The target is an L-xylulose reductase-like protein from Bilateria.

Target sequence: MAERGNGGAIVNISSIAAIRTTAYHTSYSTSKAALDMMTSSMAHELGCKKIRVNSVNPTVVMTELGKKVWGDPVKQAAILSRIPIGRCAEEEDIVNATVFLLSEKSSMITGVTLPVDGGMLIDIM

Starting binder: GSDDENIVEEPFEGIFLTPKGKPLPLTFSVKVDESDPDALVKVLKAAGEFYDYQMSQVEKELKQ

A model of the two together, with the target as the first chain:
Amino acid sequence: MAERGNGGAIVNISSIAAIRTTAYHTSYSTSKAALDMMTSSMAHELGCKKIRVNSVNPTVVMTELGKKVWGDPVKQAAILSRIPIGRCAEEEDIVNATVFLLSEKSSMITGVTLPVDGGMLIDIM
Amino acid sequence: GSDDENIVEEPFEGIFLTPKGKPLPLTFSVKVDESDPDALVKVLKAAGEFYDYQMSQVEKELKQ
């Protein structure tokens, strides 16, 4: 299976905060930006070993923790106004993107940071 | 408040699907005091440690 011309794959969980920071989250945004650069560097270094390295960059994910942070109707309405698809991400959205980037279907994809954000990054308003 | 009110856990999360098809979580975190003037430096050091950790786990899996 993976041993016949197939290598491994790594997916790092980053955030759209790596690309567009929000107020008062400097350490978080910086850590995720560093993770994105690490993803690129690892992809370059591990390519010769047939190991691909990518990141998934979610917007707000409605986990149990995410519901505690973003469950307030006023906060949620504010964030939803910035997501063109009109909803926060669910864990399944992140899992689906991760599985794709781990799979052979993404065999020519390495070193990318893939937003899973319902279009939030393209909202300049 | 106590100093603990400014402590944030900064997670570094990844998953490695090894060449043998084994899904291996590569997860690591660091506690950061956001009031610490060196907090950003500490986060950047942790990112480097996470890089080293991931590379070491890859090497370990390839060695087998």
């Amino acid at each position: 299976m993976a041993e016949r011309g197939n290598g491994g794959a790594i997916v790092n969980i980053s955030s759209i905060a790596a690309i567009r920071t929000t107020a008062y989250h400097t350490s978080y945004s910086t850590s995720k930006a560093a993770l994105d650069m690490m993803t690129s560097s690892m992809a370059h270094e591990l390519g010769c070993k047939k190991i691909r390295v990518n990141s998934v960059n979610p917007t707000v994910v409605m986990t149990e923790l995410g519901k505690k942070v973003w469950g307030d109707p006023v906060k949620q309405a504010a964030i939803l106004s910035r997501i063109p698809i009109g909803r926060c991400a669910e864990e399944e959205d992140i899992v689906n993107a991760t599985v794709f980037l781990l799979s052979e279907k993404s065999s020519m994809i390495t070193g990318v940071t893939l937003p899973v954000d319902g279009g939030m990054l393209i909202d300049i308003m | 408040g106590s100093d603990d009110e400014n402590i944030v856990e900064e997670p570094f999360e990844g998953i490695f699907l090894t060449p043998k098809g084994k899904p291996l979580p590569l997860t690591f975190s660091v506690k950061v005091d956001e009031s610490d003037p060196d907090a950003l430096v500490k986060v950047l050091k942790a990112a480097g440690e996470f890089y080293d950790y991931q590379m070491s786990q890859v090497e370990k899996e390839l060695k087998q």

Every structure here is a prediction, and every statement about binding is inferred from those models, with nothing measured.

Problem: What do p.Glu13Tyr, in the binder's strand, and p.Pro19Phe, in the following loop, do to the starting design?

Solution: The mutant is predicted to bind more weakly. Tyr13 keeps the backbone hydrogen bond to target Ile13 but loses the packing against it, while Phe19 rests on target Gly7 as proline did. Elsewhere, binder Tyr51 loses its hydrogen bond to target Glu45. The starting design remains the running best.

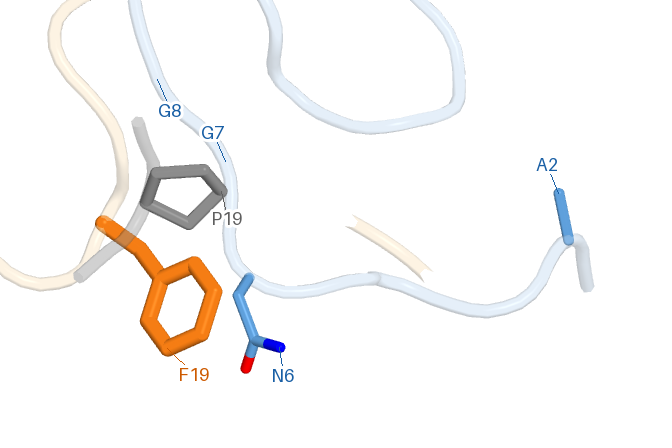
The binder's p.Pro19Phe near target Ala2, Asn6, Gly7 and Gly8, with the old side chain gray, the new one orange and target residues blue. These views use one predicted model apiece and draw its polar contacts as dashes; the text goes by what most predictions agree on, which may be fewer bonds.

Problem: How does the binder fare with p.Glu10Asn in its strand and p.Ala39Met in its helix?

Solution: It is predicted to bind more tightly, and becomes the running best. Glu10 only leaned on target Tyr28, whereas the shorter, neutral Asn10 hydrogen-bonds to target Ser27, Ser31 and the Tyr28 backbone. Ala39 hardly reached the target, but Met39 lies against its Thr26 and Ser27. Binder Val8 and Glu34 also pick up target His25. Either mutation could supply the gain.

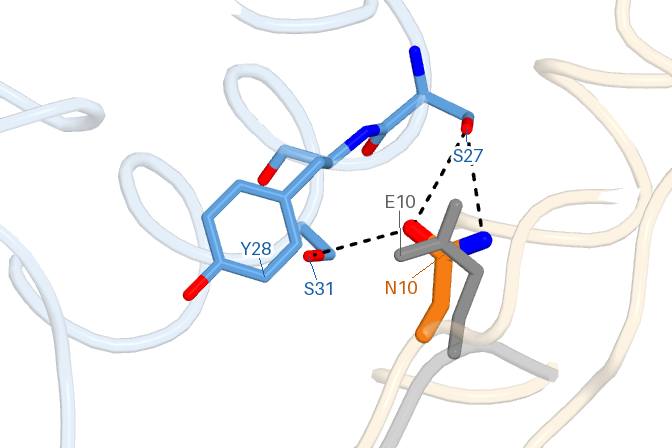
The binder's p.Glu10Asn with target Ser27, Tyr28 and Ser31.

Problem: What follows from the helix mutations p.Leu40Val and p.Lys63Ala?

Solution: Predicted binding is far weaker, and the binder cannot be placed reliably. Binder Leu40 rested on target Thr26 and Thr30, while Lys63 had no lasting contact. Losing leucine's fit is the likelier cause, though neither mutation is tested alone.

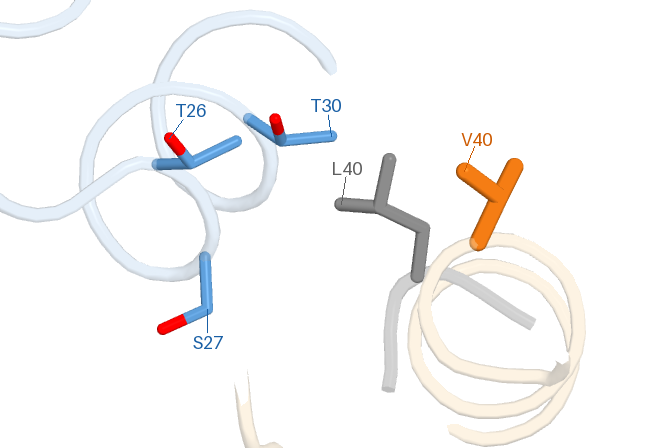
The binder's p.Leu40Val, overlaid on the earlier design's pose, with target Thr26, Ser27 and Thr30.

Problem: What about p.Glu9Pro in the strand with p.Phe50Leu in the helix?

Solution: This pair is predicted to bind more weakly. Pro9, like the glutamate, only grazes target Tyr28, but neighbouring binder Asn10 lets go of target Ser27. Leu50 touches target Met38, where phenylalanine touched Leu35. Proline may distort the strand, or the smaller leucine may fill this greasy patch less well.

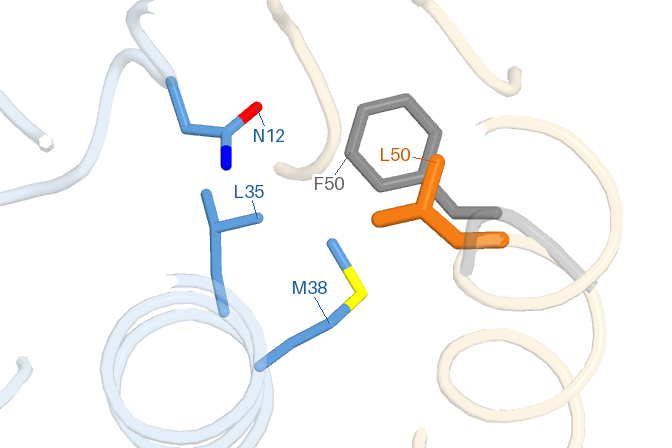
The binder's p.Phe50Leu with target Asn12, Leu35 and Met38.

Problem: How do p.Phe16Thr in the strand and p.Phe50Tyr in the helix affect binding?

Solution: The mutant is predicted to bind much more weakly, with no dependable binding arrangement. Binder Phe16 covered target Ile10 and Ile51, and Phe50 met target Leu35. Threonine removes a ring and tyrosine adds a hydroxyl, and either may suit these hydrophobic surfaces poorly.

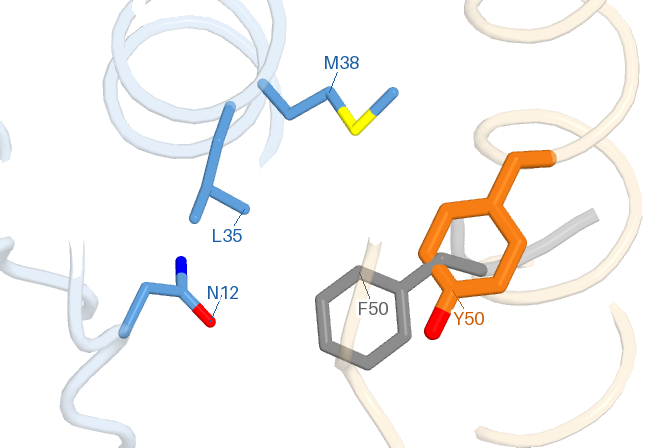
The binder's p.Phe50Tyr with target Asn12, Leu35 and Met38.

Problem: Where do p.Ile15Leu in the strand and p.Leu44Val in the helix lead?

Solution: They lead to far weaker predicted binding and an uncertain pose. Binder Ile15 paired its backbone with target Val11 and touched target Leu102, while Leu44 just brushed target Thr30. Both swaps stay hydrophobic, so shape may matter, either at the interface or within the binder's fold.

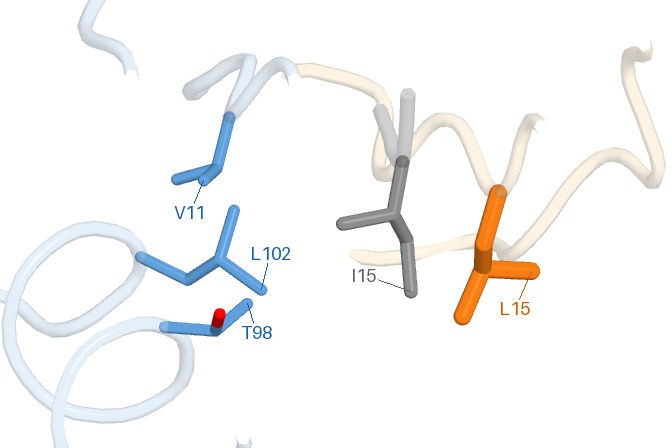
The binder's p.Ile15Leu, overlaid on the earlier design's pose, with target Val11, Thr98 and Leu102.

Problem: What happens with p.Phe12Asp in the strand and p.Leu40Arg in the helix?

Solution: The binder is predicted to bind far more weakly and finds no convincing position. Its Phe12 lay against target Ser31, and its Leu40 against target Thr26 and Thr30. Both mutations bring charge to uncharged surfaces, probably at the cost of shedding water without gaining a partner.

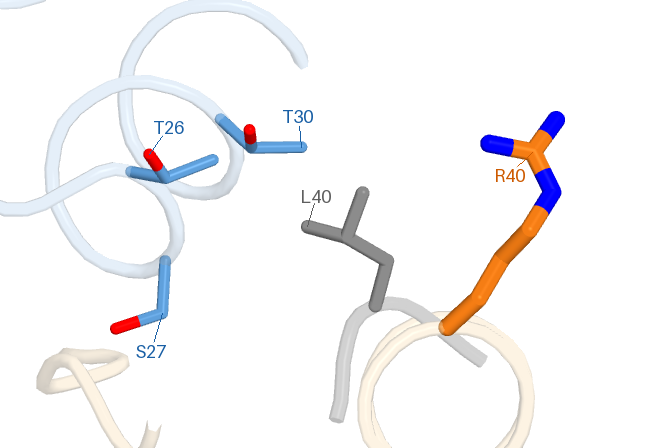
The binder's p.Leu40Arg, overlaid on the earlier design's pose, with target Thr26, Ser27 and Thr30.

Problem: What do p.Glu49Lys and p.Tyr51Arg do in the helix?

Solution: The mutant is predicted to bind more tightly and takes over as the running best. Binder Arg51 still lies along target Met38 and Met42, and it turns tyrosine's hydrogen bond with target Glu45 into a salt bridge. Arginine plausibly suits the site because it pairs a greasy stem with a positive tip. Binder residue 49 has no stable contact before or after, though its charge reversal could contribute.

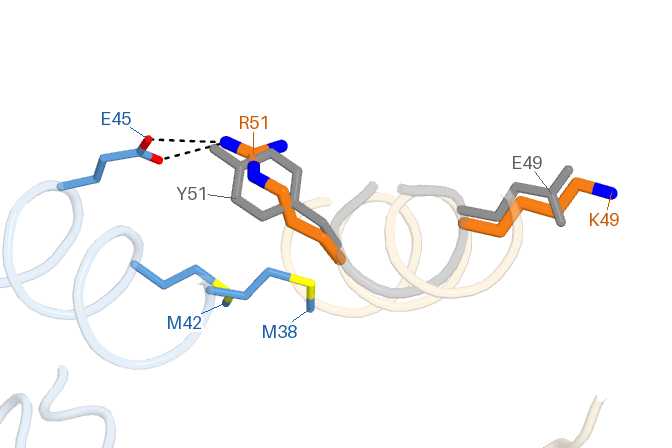
The binder's p.Tyr51Arg and p.Glu49Lys with target Met38, Met42 and Glu45.

Problem: How does p.Phe16Tyr in the strand fare alongside p.Ser56Ala in the helix?

Solution: Predicted binding is about unchanged, so the running best stays. Tyr16 keeps target Ile10, touches Gly8 and hydrogen-bonds to the Gly7 backbone, but both it and binder Leu62 lose target Ile51. The gains and losses may cancel. Binder residue 56 makes no lasting contact in either form.

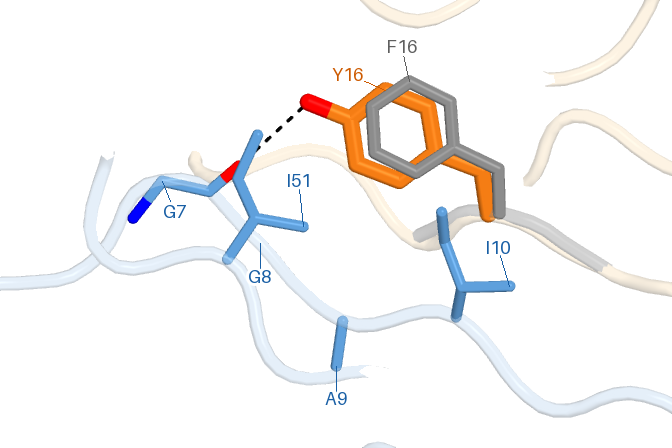
The binder's p.Phe16Tyr with target Gly7, Gly8, Ala9, Ile10 and Ile51.

Problem: What is the effect of p.Asn10Val in the strand and p.Glu34Ser in a loop?

Solution: This mutant is predicted to bind more weakly. Valine's side chain cannot make asparagine's hydrogen bonds, and it only skims target Ser27 and Ser31. Ser34 loses the glutamate's packing on target His25 and its hydrogen bonds to Thr26 and Ser27. This patch seems to favor polar groups that can reach it.

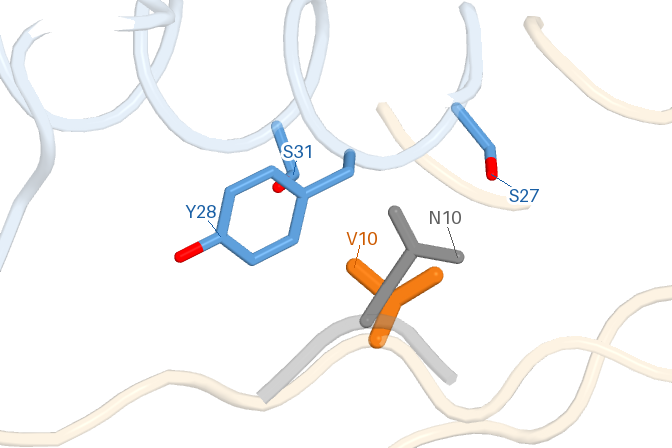
The binder's p.Asn10Val with target Ser27, Tyr28 and Ser31.

Problem: What comes of p.Leu17Ile in the strand with p.Val43Leu in the helix?

Solution: Binding is predicted to weaken. Ile17 retains the backbone pairing with target Ala9 and the contact with Leu102, and adds Arg4. Leu43 keeps target Ser27 and Thr30 but loses valine's contact with Ser31. Binder Val58 and Leu62 also leave target Ile51, suggesting that the helix sits differently.

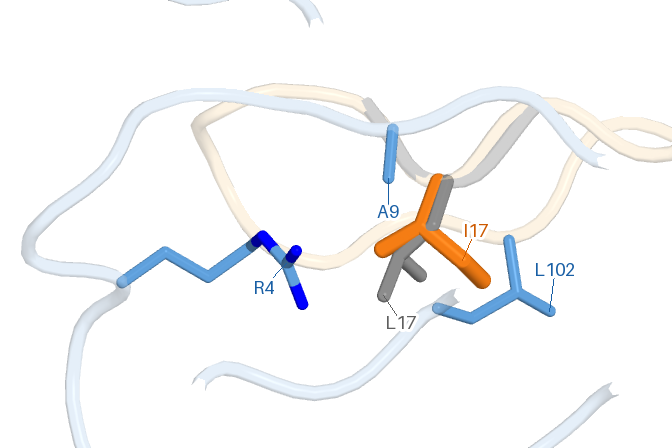
The binder's p.Leu17Ile with target Arg4, Ala9 and Leu102.

Problem: And p.Leu17Arg with p.Val43Met, at the same positions?

Solution: The mutant is predicted to bind much more weakly. Arg17 preserves leucine's contacts but brings a charge near the hydrophobic target Leu102. Met43 loses target Thr30, and binder Asn10 parts from target Ser31. The longer methionine may unsettle that polar network.

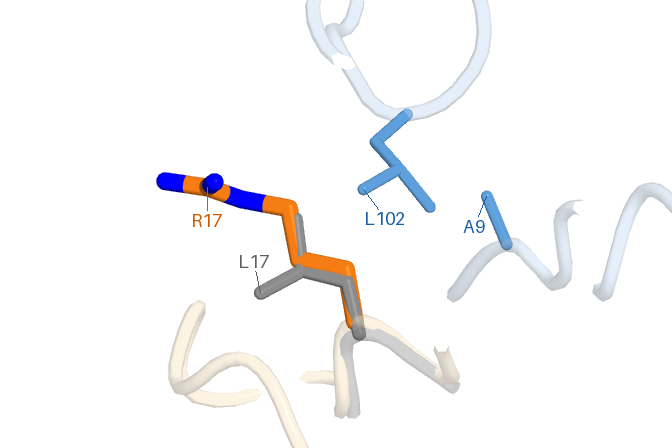
The binder's p.Leu17Arg with target Ala9 and Leu102.

Problem: How does the binder respond to p.Glu13Leu in the strand and p.Val43Tyr in the helix?

Solution: Far weaker binding is predicted. Leu13 meets target Ile13 just as glutamate did. Tyr43, however, keeps only target Ser31 among valine's partners, and binder Asn10 loses its hydrogen bonds to target Ser27 and Tyr28. The ring may be too bulky here.

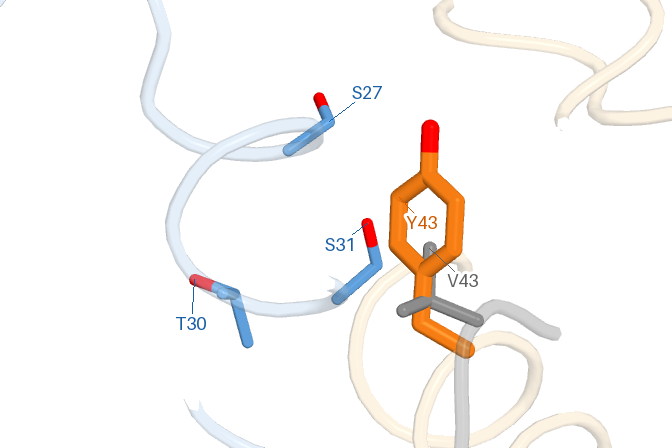
The binder's p.Val43Tyr with target Ser27, Thr30 and Ser31.

Problem: What do p.Phe16Trp in the strand and p.Pro19Gln in the following loop bring?

Solution: The pair is predicted to bind far more weakly. Trp16 keeps target Ile10 and Ile51 and adds Gly8 and Ala9, while Gln19 holds target Gly7 and trades Gly8 for Asn6. These contacts do not explain the drop.

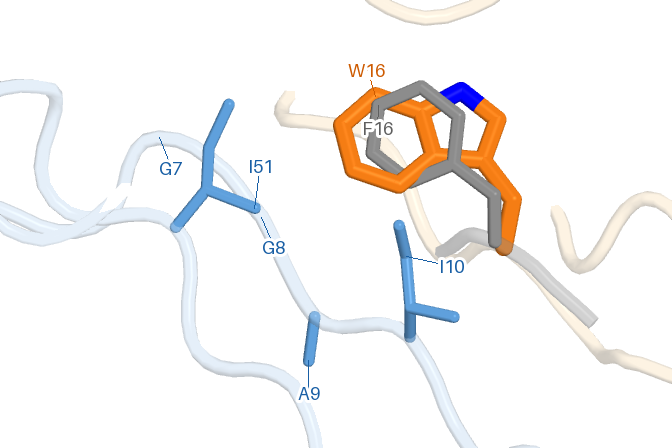
The binder's p.Phe16Trp with target Gly7, Gly8, Ala9, Ile10 and Ile51.

Problem: What if the strand carries both p.Glu13Leu and p.Phe16Gln?

Solution: Predicted binding weakens sharply, leaving no trustworthy pose. Binder Glu13 paired with target Ile13, and Phe16 covered target Ile10 and Ile51. Polar glutamine is probably a poor replacement for that ring, though Leu13 also appeared in another much weaker mutant and may share the blame.

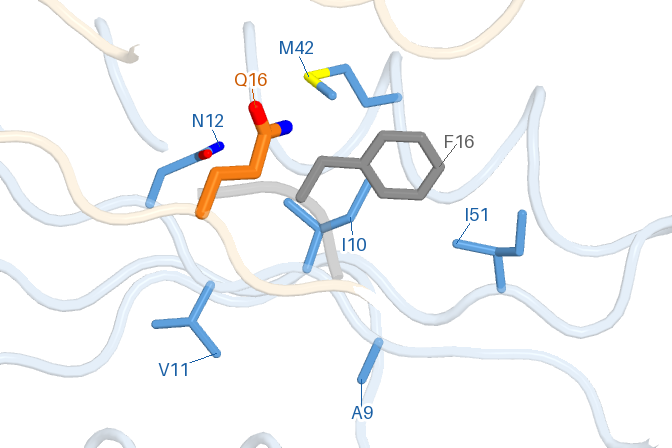
The binder's p.Phe16Gln with target Ala9, Ile10, Val11, Asn12, Met42 and Ile51.

Problem: How do p.Gly14Val in the strand and p.Val58Phe in the helix turn out?

Solution: This mutant is predicted to bind much more weakly. Val14 presses on target Asn12, which glycine scarcely touched, and Phe58 keeps valine's partners, target Leu46 and Ile51. Yet binder Phe16 loses target Ile51, and binder Asn10 loses target Ser31. The added bulk may displace neighbouring residues.

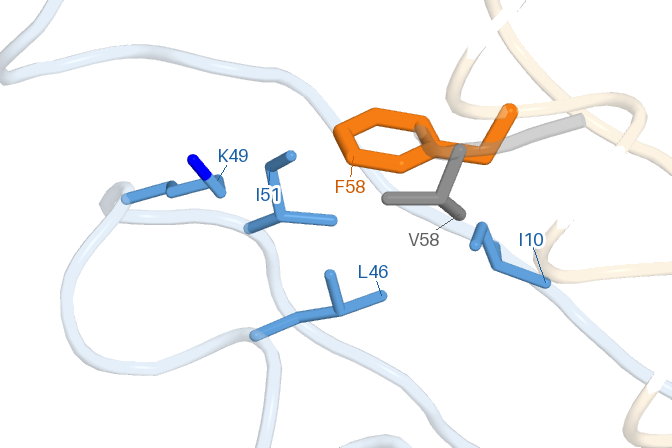
The binder's p.Val58Phe with target Ile10, Leu46, Lys49 and Ile51.

Problem: What happens when the helix takes p.Met39Phe and p.Val43Ala?

Solution: The binder is predicted to bind more weakly. Its Phe39 touches target Thr26 and Ser27 as methionine did, but Ala43 reaches only Ser27, giving up Thr30 and Ser31. With larger residues also faring poorly at position 43, valine looks well sized, although every replacement came with a second mutation.

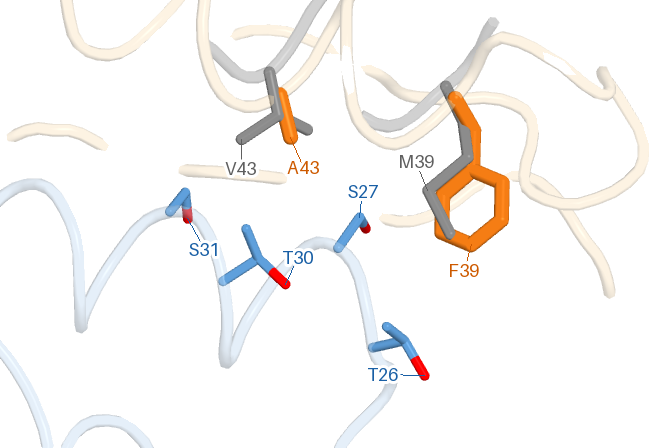
The binder's p.Met39Phe and p.Val43Ala with target Thr26, Ser27, Thr30 and Ser31.

Problem: What results from p.Ile15Val in the strand and p.Val58Leu in the helix?

Solution: The mutant is predicted to bind far more weakly. Both residues keep their contacts, and Val15 adds target Thr98. However, binder Phe16 loses target Ile51, and binder Arg51 and Met55 lose target Met42. Leucine, like phenylalanine at position 58, may crowd its neighbours.

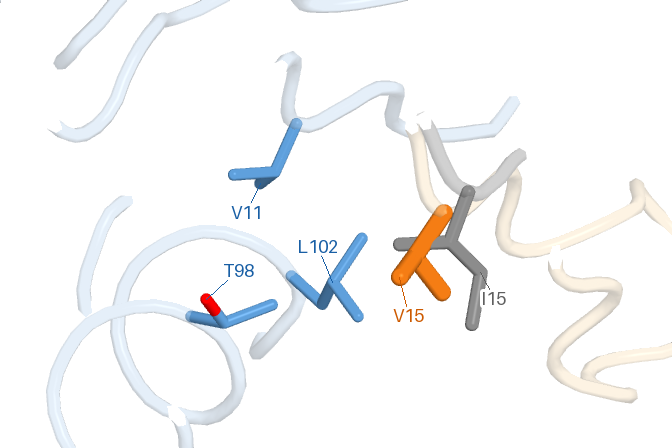
The binder's p.Ile15Val with target Val11, Thr98 and Leu102.

The best design overall carries p.Glu10Asn, p.Ala39Met, p.Glu49Lys and p.Tyr51Arg. It has a confidently modelled interface and is predicted to bind far more tightly than the starting design.

Final binder: GSDDENIVENPFEGIFLTPKGKPLPLTFSVKVDESDPDMLVKVLKAAGKFRDYQMSQVEKELKQ

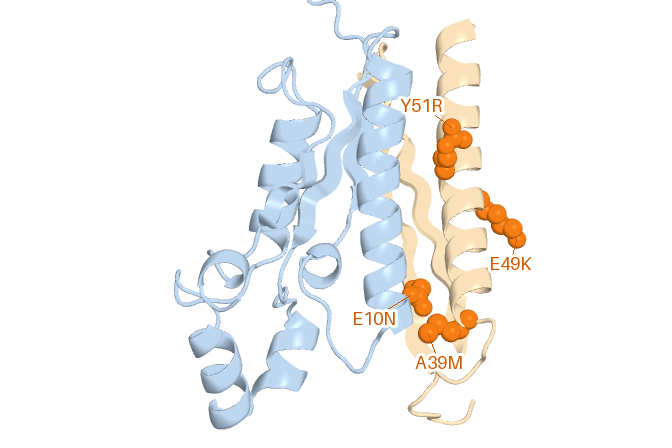
The final complex, with the target pale blue, the binder pale orange and side chains that differ from the start as orange spheres.

The predictions favor a binder strand whose residues 13, 15 and 17 pair backbones with target Ile13, Val11 and Ala9. Binder Ile15 and Leu17 cover target Leu102, and a phenylalanine or tyrosine at binder position 16 covers target Ile10. Around target Thr26 to Ser31, the models prefer hydrogen bonding from binder Asn10 and Glu34, with hydrophobic packing from Phe12, Met39, Leu40 and Val43. Further along the binder's helix, they favor Phe50 on target Leu35, Arg51 across target Met38 and Met42 to Glu45, and a compact Val58 on target Leu46 and Ile51.

Because the mutations came in pairs, each preference is an inference. The predictions argue against charge at binder positions 12, 17 and 40, non-aromatic polar residues or tryptophan at 16, extra bulk at 14 and 58, and resizing 43. Even conservative swaps at 15, 40 and 50 accompany weaker predicted binding.